# Side-chain swaps in a nanobody against a cupin protein

Target, a cupin domain-containing protein from Pseudomonadota: MNNHSEKFCISRAKNATFENDQFRTWLSARDLGLATATNGAFGAQVTRAKELGHSTGKHYHEMTFQMIYVLNGWVKFWYENEGEFLLEKGDFVYHPPTAAHDLLDYSADVELLEVYSPSSPETIDV

Starting nanobody, numbered sequentially along the chain: EVQLQASGGGFVQPGGSLRLSCAASGYTGSIGIIGWFRQAPGKEREFVSAISLGRSGRTYYADSVKGRFTISRDNSKNTVYLQMNSLRAEDTATYYCAPLREGILGGLFPLGDYWGQGTQVTVSS

The two are predicted to dock like this:
């Protein structure tokens, strides 16, 4: 009988593949294996954009934690009660999970690390 | 181990309707979203519709099926339904259901590579 346990996890960039977003066809993502390793407690992925000229619309997530770190390029976000921010390579943002946000714009070479808990958050449009 | 089984396909004339079912068995507490996909012979599998199993019940539709297909769920039965109305010849395909995850930018991505047996929908006069 196997018990649930968290596992050691490495995701190697050298051989990584990006999967196409099935709904927002302008996104792709590389899963980092964290959801599996933590039995759904946390999720993580690297996200890229495939075409310019899109936005997400205002929304928030029912989650306990989320963060974004810019690995490449730049991204512009709107955050409820804070305003609009341009984030560049090396920048980090944490926003309270129930506050709304909107991805407004991004560079063609944008890459974002996203980390969140739980690994399957509810998304609420505003 | 979670298993998703698609059923309810059949032969129907253009303009007709079918309702597909996706029944989940085993552990379902970690599945947040169930999606429907279809694949016609010689074509790549494409997204059709999805529904969140959480409190929101948020639904997603490919543009090609909006207004004709409706996804719904019955969490007490661990079952998701796809009501397909105004069917067309181009809807002919094998239909599959699969678990999905959502990133915080709202993307939908398959969980794993297992695609079970599908259910065939054939729309022809």
């Amino acid at each position: 009988m196997n018990n649930h346990s968290e596992k050691f996890c490495i995701s190697r960039a050298k051989n990584a593949t990006f999967e196409n977003d099935q709904f927002r066809t302008w996104l792709s993502a590389r899963d980092l294996g964290l959801a599996t390793a933590t039995n759904g407690a946390f999720g993580a992925q690297v996200t890229r954009a495939k075409e310019l000229g899109h936005s997400t619309g205002k929304h928030y997530h029912e989650m306990t934690f989320q963060m974004i770190y810019v690995l490449n390029g730049w991204v512009k976000f709107w955050y409820e009660n804070e305003g609009e921010f341009l984030l560049e390579k090396g920048d980090f943002v944490y926003h309270p999970p129930t506050a709304a946000h909107d991805l407004l714009d991004y560079s063609a070479d944008v890459e974002l690390l996203e980390v969140y808990s739980p690994s399957s958050p509810e998304t609420i449009d505003v | 181990e979670v298993q998703l089984q698609a059923s309810g396909g059949g032969f129907v004339q253009p303009g007709g309707s079918l309702r597909l079912s996706c029944a989940a068995s085993g552990y379902t507490g970690s599945i947040g979203i169930i999606g429907w996909f279809r694949q016609a012979p010689g074509k790549e599998r494409e997204f059709v519709s999805a529904i969140s199993l959480g409190r929101s019940g948020r639904t997603y539709y490919a543009d090609s099926v909006k207004g004709r297909f409706t996804i719904s769920r019955d969490n007490s039965k661990n079952t998701v339904y796809l009501q397909m109305n105004s069917l067309r010849a181009e809807d002919t395909a094998t239909y599959y259901c699969a678990p999905l995850r959502e990133g915080i930018l709202g993307g939908l991505f398959p969980l794993g590579d297992y695609w079970g047996q599908g259910t065939q929908v054939t729309v022809s006069s």

All structures and binding effects here were predicted by computer, and none was measured.

## 1. I104L, G107L, L108H

All three swaps fell in CDR3. I104 nestled against target Q66, I68 and Y116, with backbone hydrogen bonds to H59, H61 and E114. G107 grazed target D21 and R24, while L108 hydrogen-bonded to D21 and Q22 and leaned on F23.

In a word, the prediction was worse. The variant could not be placed reliably, which left no contacts to explain the loss.

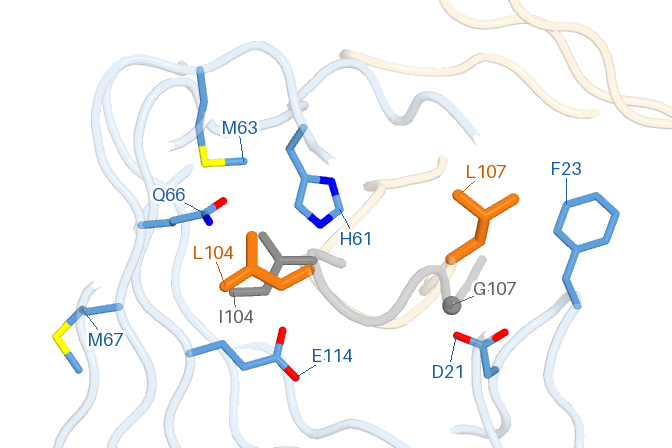
I104L and G107L near target D21, F23, Q66 and E114, with old side chains gray, new ones orange and target residues blue. Here and below, any dashes link polar atoms that lie close in one sampled model; some don't hold up in repeat predictions, and the text doesn't count them.

## 2. G54S, R101G, G107N

G54 in CDR2 brushed target E122, and G107 skirted D21. R101 in CDR3 formed a salt bridge with target D31 and a hydrogen bond with Q45.

Of the two designs, the incumbent was the better predicted binder. The variant's position was uncertain, but glycine cannot replace arginine's salt bridge, a plausible cost.

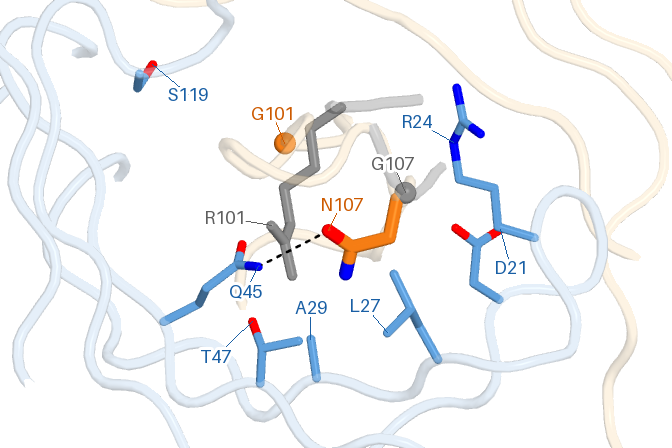
G107N and R101G near target D21, R24 and Q45.

## 3. R55M, I104K

R55 in CDR2 paired with target E62, and I104 occupied the pocket lined by target I68 and Y116.

Predicted affinity sank far below the incumbent's, and no trustworthy complex emerged. Losing a charge pair and burying a lysine could both have hurt.

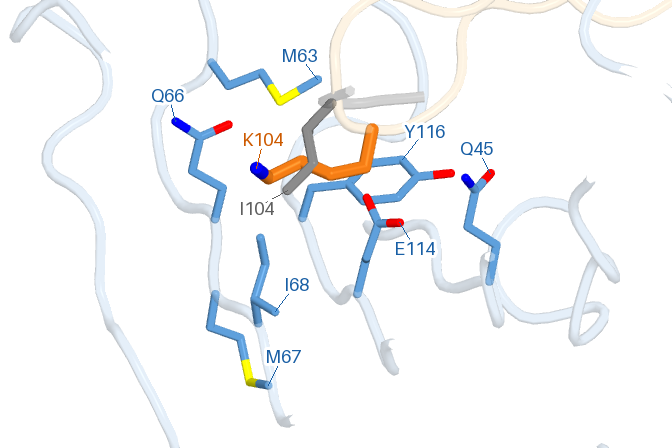
I104K among target Q66, I68, E114 and Y116.

## 4. R101H, G103Y, P110A

In CDR3, R101 held target D31, G103 lay lightly against target Q45, H61, E114 and Y116, and P110 rested on target Q22.

Given these swaps, the nanobody was expected to bind less well. Its placement was unresolved, though histidine is a short, mostly neutral substitute for arginine, and tyrosine may have crowded position 103.

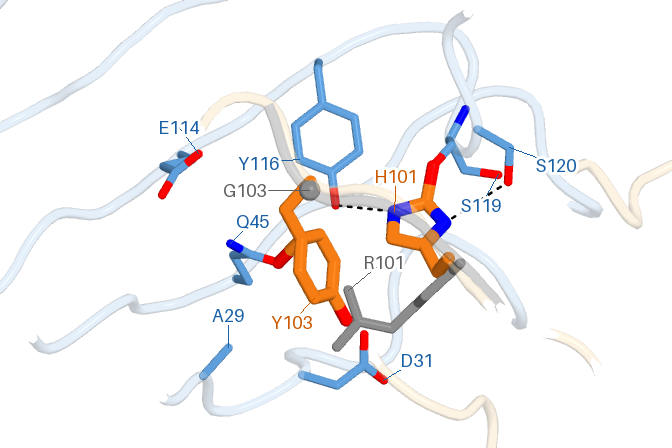
R101H and G103Y near target D31, Q45 and Y116.

## 5. L105A, G106L

L105 in CDR3 reached target T47, F77 and L103, its backbone hydrogen-bonding to R24. Neighbouring G106 just skimmed target D21 and R24.

So altered, the nanobody bound less readily in the model, with no dependable geometry. Alanine probably left a hydrophobic recess underfilled, although G106L could also have contributed.

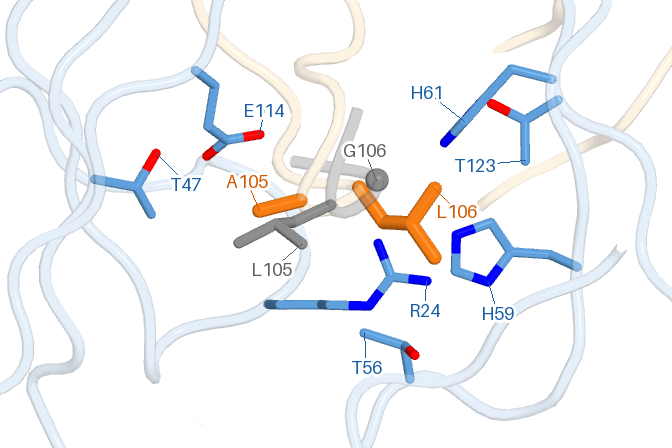
L105A and G106L near target R24, T47 and H59.

## 6. S30I, S56T

S30 in CDR1 made only glancing contact with target S120. S56 in CDR2 hydrogen-bonded to target E122.

The one-word prediction was better, and this variant became the incumbent. I30 lay against target T36, N39 and G40 and gained a backbone hydrogen bond to S120. T56 kept a hydrogen bond to E122 and added packing, while binder L105 traded target T47 for L27. Extra buried surface from either swap may explain the gain.

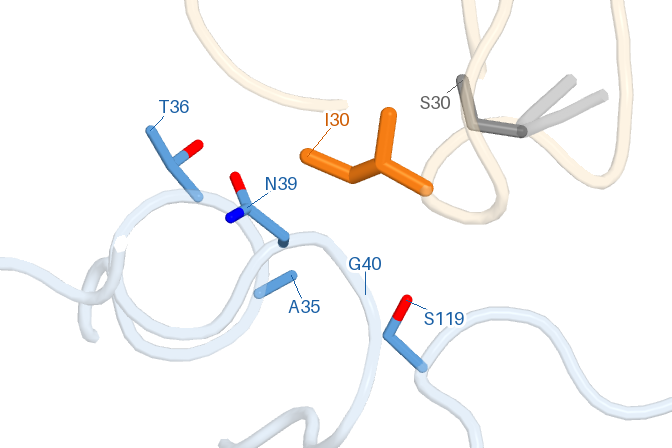
S30I beside target T36, N39 and G40.

## 7. S52T, F109Y

S52 in CDR2 hydrogen-bonded to target E122. F109 in CDR3 spread across target N20, D21, S28, A29 and Q45.

Between incumbent and variant, the model favored the variant, so both swaps were kept. T52 lost the hydrogen bond, and Y109 covered the same patch minus Q45. These contacts did not explain the improvement.

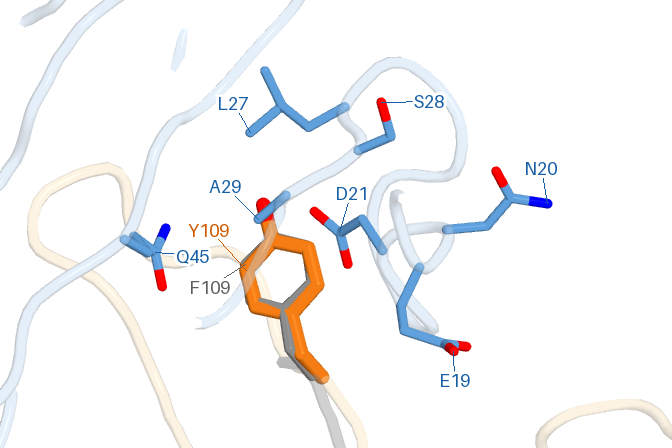
F109Y beside target N20, D21, S28 and A29.

## 8. L108T, Y109F

L108 lay on target F23, with backbone hydrogen bonds to D21 and Q22. Y109 covered target N20, D21, S28 and A29.

Computed affinity fell below the incumbent's. Both positions kept their partners, and binder R58 and E102 even gained hydrogen bonds. Threonine's smaller nonpolar surface or the missing tyrosine hydroxyl might have been responsible.

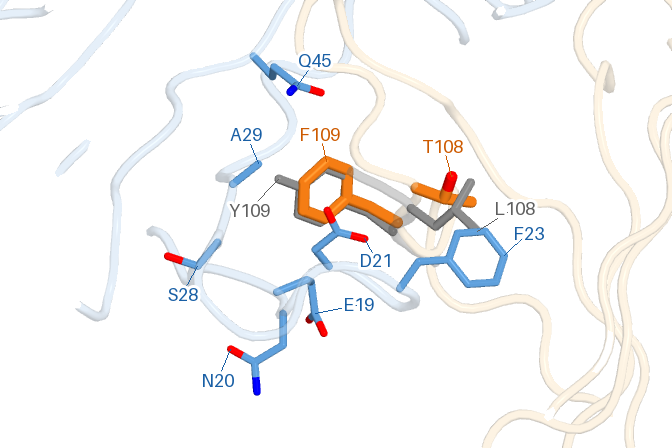
Y109F and L108T near target D21, F23 and A29.

## 9. I104V, L105R

I104 sat against target I68 and Y116, and L105 against target L27, F77 and L103.

With this pair, the nanobody was predicted to bind far worse, and no credible arrangement was found. Valine would fill less of the pocket, and arginine would bring a charge into greasy surroundings.

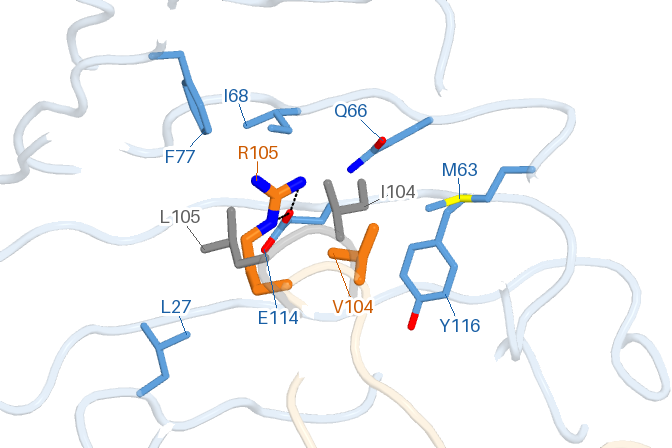
I104V and L105R among target L27, I68, F77 and Y116.

## 10. G32H, G106S

G32 in CDR1 brushed target S120, and G106 brushed target R24.

Carrying these swaps, the nanobody bound far less readily in the prediction. H32 settled against S120, S106 grazed target F23, R24, H59, H61 and T123, and binder Y109 gained a hydrogen bond to target D21. The contacts did not account for the drop, but either glycine may have allowed a backbone shape that other residues resist.

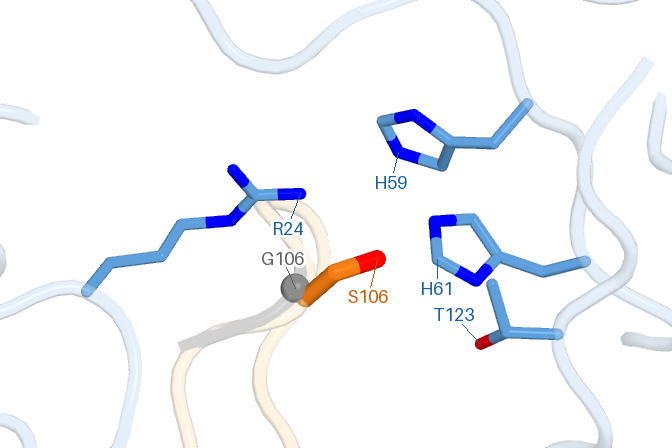
G106S among target R24, H59, H61 and T123.

## 11. I30S, G54S, T56S

I30 touched target N39 and G40 and hydrogen-bonded to S120. G54 and T56 both hydrogen-bonded to target E122, and T56 also pressed against it.

The computed verdict, in a word, was worse. S30 retained only N39. S54 and S56 hydrogen-bonded to E122, but the packing at 56 disappeared, as did binder R55's backbone bond to that glutamate. This fitted the idea that bulk at 30 or 56 helped, though G54S clouded the comparison.

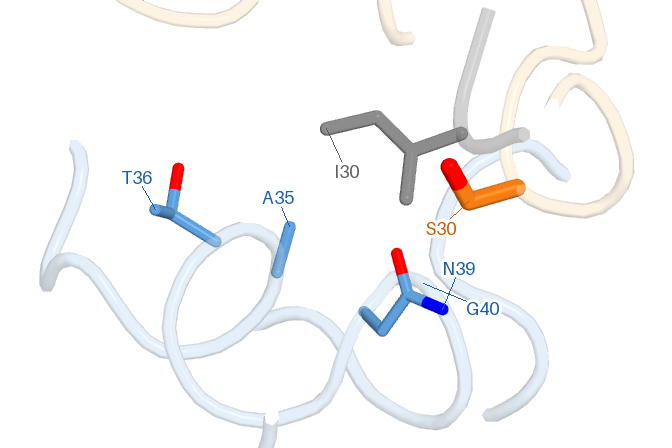
I30S beside target T36, N39 and G40.

## 12. R101E, L108P

R101 engaged target D31 and Q45, while L108's backbone bonded to target D21 and Q22.

Of the two, the incumbent was by far the better predicted binder. E101 found a hydrogen bond to target Y116 but put a negative charge beside D31. P108, lacking an amide hydrogen, kept target F23 and lost both backbone bonds. Repulsion and broken backbone pairing probably both counted.

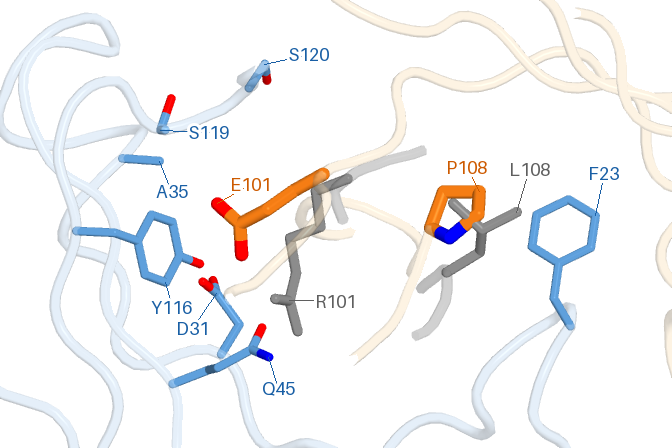
R101E and L108P near target F23, D31 and Y116.

## 13. R55W, L105I, G107N

R55 formed its salt bridge with target E62, L105 met target L27, F77 and L103, and G107 skimmed target D21 and L27.

Modelled affinity dropped far beneath the incumbent's, without a reliable placement. Tryptophan forfeited the charge pair, and isoleucine's earlier branching may have fitted the leucine's recess poorly.

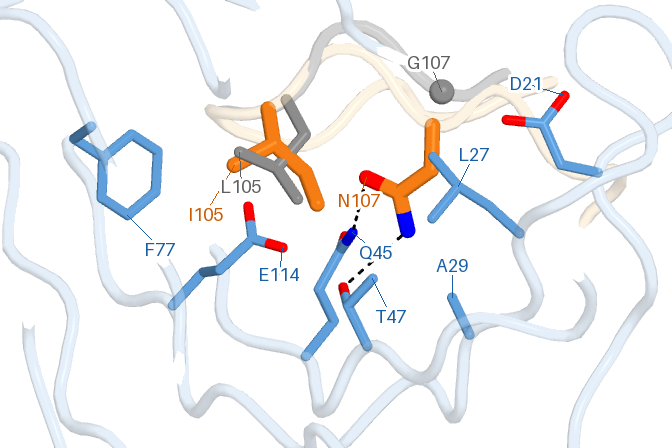
L105I and G107N near target D21, L27 and F77.

## 14. T52Y, G103F

T52 was in marginal contact with target E122, as was G103 with target Q45, H61, E114 and Y116.

Given two aromatic rings, the nanobody was expected to bind much worse. The complex was unresolved, but a second setback with a ring at 103 suggested little room there.

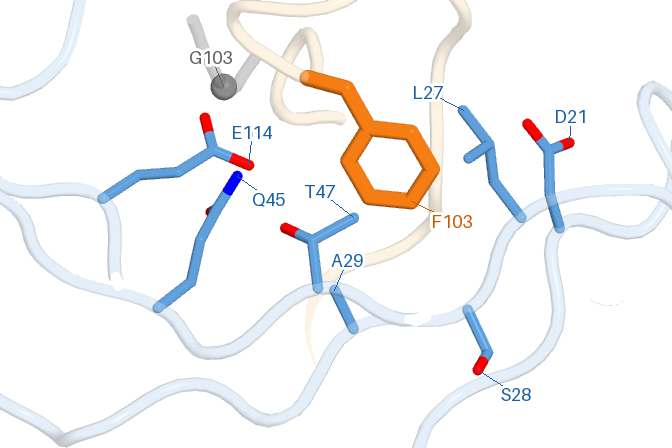
G103F near target L27, Q45 and E114.

## 15. G54Y, L105A, Y109H

G54's backbone bonded to target E122, L105 filled the recess by target F77, and Y109 covered target N20, D21, S28 and A29.

Thus changed, the nanobody bound far less readily in the model and had no convincing position. Shortening L105 was again a suspect, though the other swaps could not be cleared.

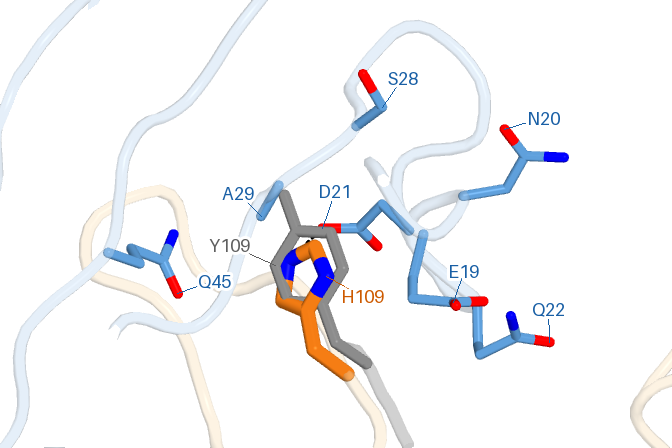
Y109H near target N20, D21, S28 and A29.

## 16. L108F, Y109F

L108 rested on target F23, and Y109 on the neighbouring target patch around D21 and A29.

Summed up in a word, the prediction was worse. F108 kept leucine's contacts, F109 added target L27, and binder G54 lost its hydrogen bond to target E122. Y109F was common to this loss and variant 8's, hinting that tyrosine suited the site better than phenylalanine, though position 108 changed both times.

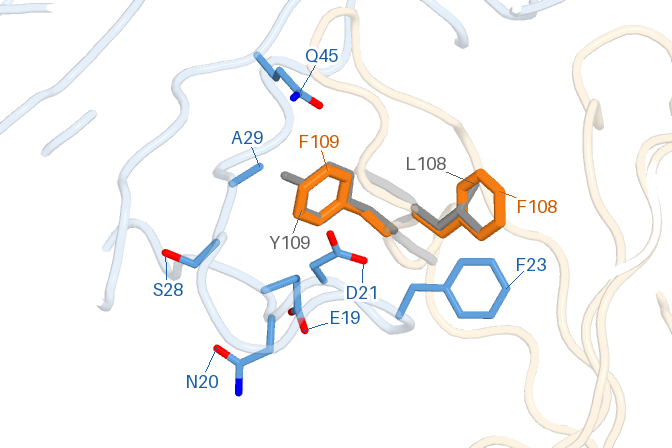
Y109F and L108F near target D21, F23 and A29.

## 17. G54A, G107R, Y109I

G54 hydrogen-bonded to target E122, G107 scarcely reached target D21 and L27, and Y109 lay over target N20, D21, S28 and A29.

Of the two, the variant was the better predicted binder and became the incumbent. R107 stretched along target F23, R24 and T123, bonded to D21 through its backbone, and formed a salt bridge with D125 as binder R58 lost its own. A54 traded its hydrogen bond for packing against E122, and I109 contacted target E19, D21 and A29. Arginine's reach may have outweighed the like charge of R24, offering a charge pair that leucine and asparagine could not, but no swap was tested alone.

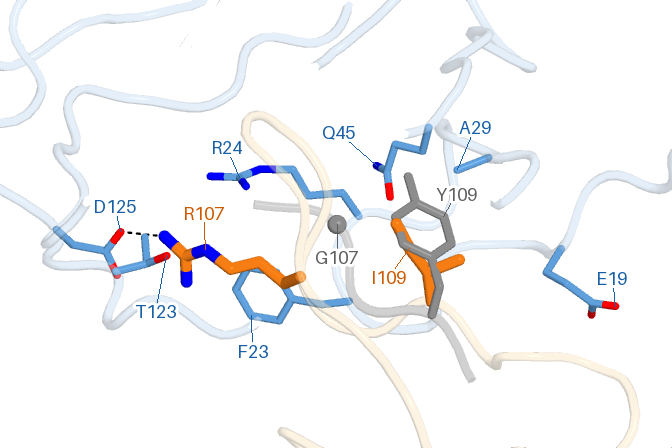
Y109I and G107R near target E19, F23, R24 and D125.

## What this target wants

Variant 17 was the best overall, carrying S30I, S52T, G54A, S56T, G107R and F109I. It was predicted to bind far better than the start, with a moderately confident interface.

Final sequence: EVQLQASGGGFVQPGGSLRLSCAASGYTGIIGIIGWFRQAPGKEREFVSAITLARTGRTYYADSVKGRFTISRDNSKNTVYLQMNSLRAEDTATYYCAPLREGILGRLIPLGDYWGQGTQVTVSS

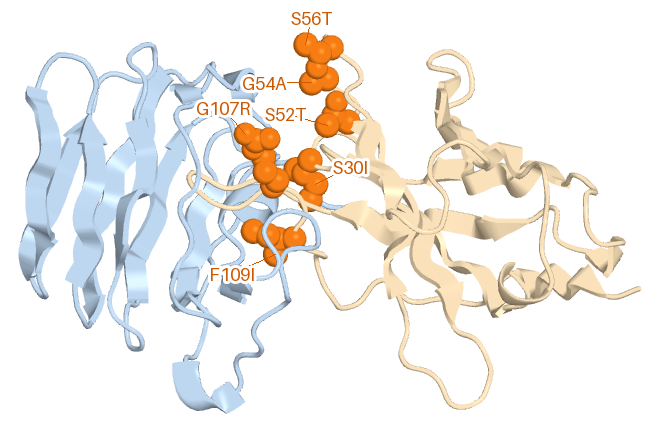
The final complex, with the target pale blue, the nanobody pale orange and side chains differing from the start as orange spheres.

The predictions favored an interface carried by CDR3, with isoleucine at 104 against target I68 and Y116 and leucine at 105 against target F77 and L103. Leucine at 108 paired its backbone with target Q22, which framework F37 and F47 also contacted. Arginines at 55, 101 and 107 matched target E62, D31 and D125. Around the edges, the favored designs had isoleucine at 30, threonine at 56 and small or moderate nonpolar side chains at 54 and 109.

The predictions disfavored variants with charges at 104 or 105, an acid at 101, proline at 108, aromatics at 52, 54 or 103, or replacements for G32 or G106. Because every variant combined swaps, these single-position preferences remain inferences.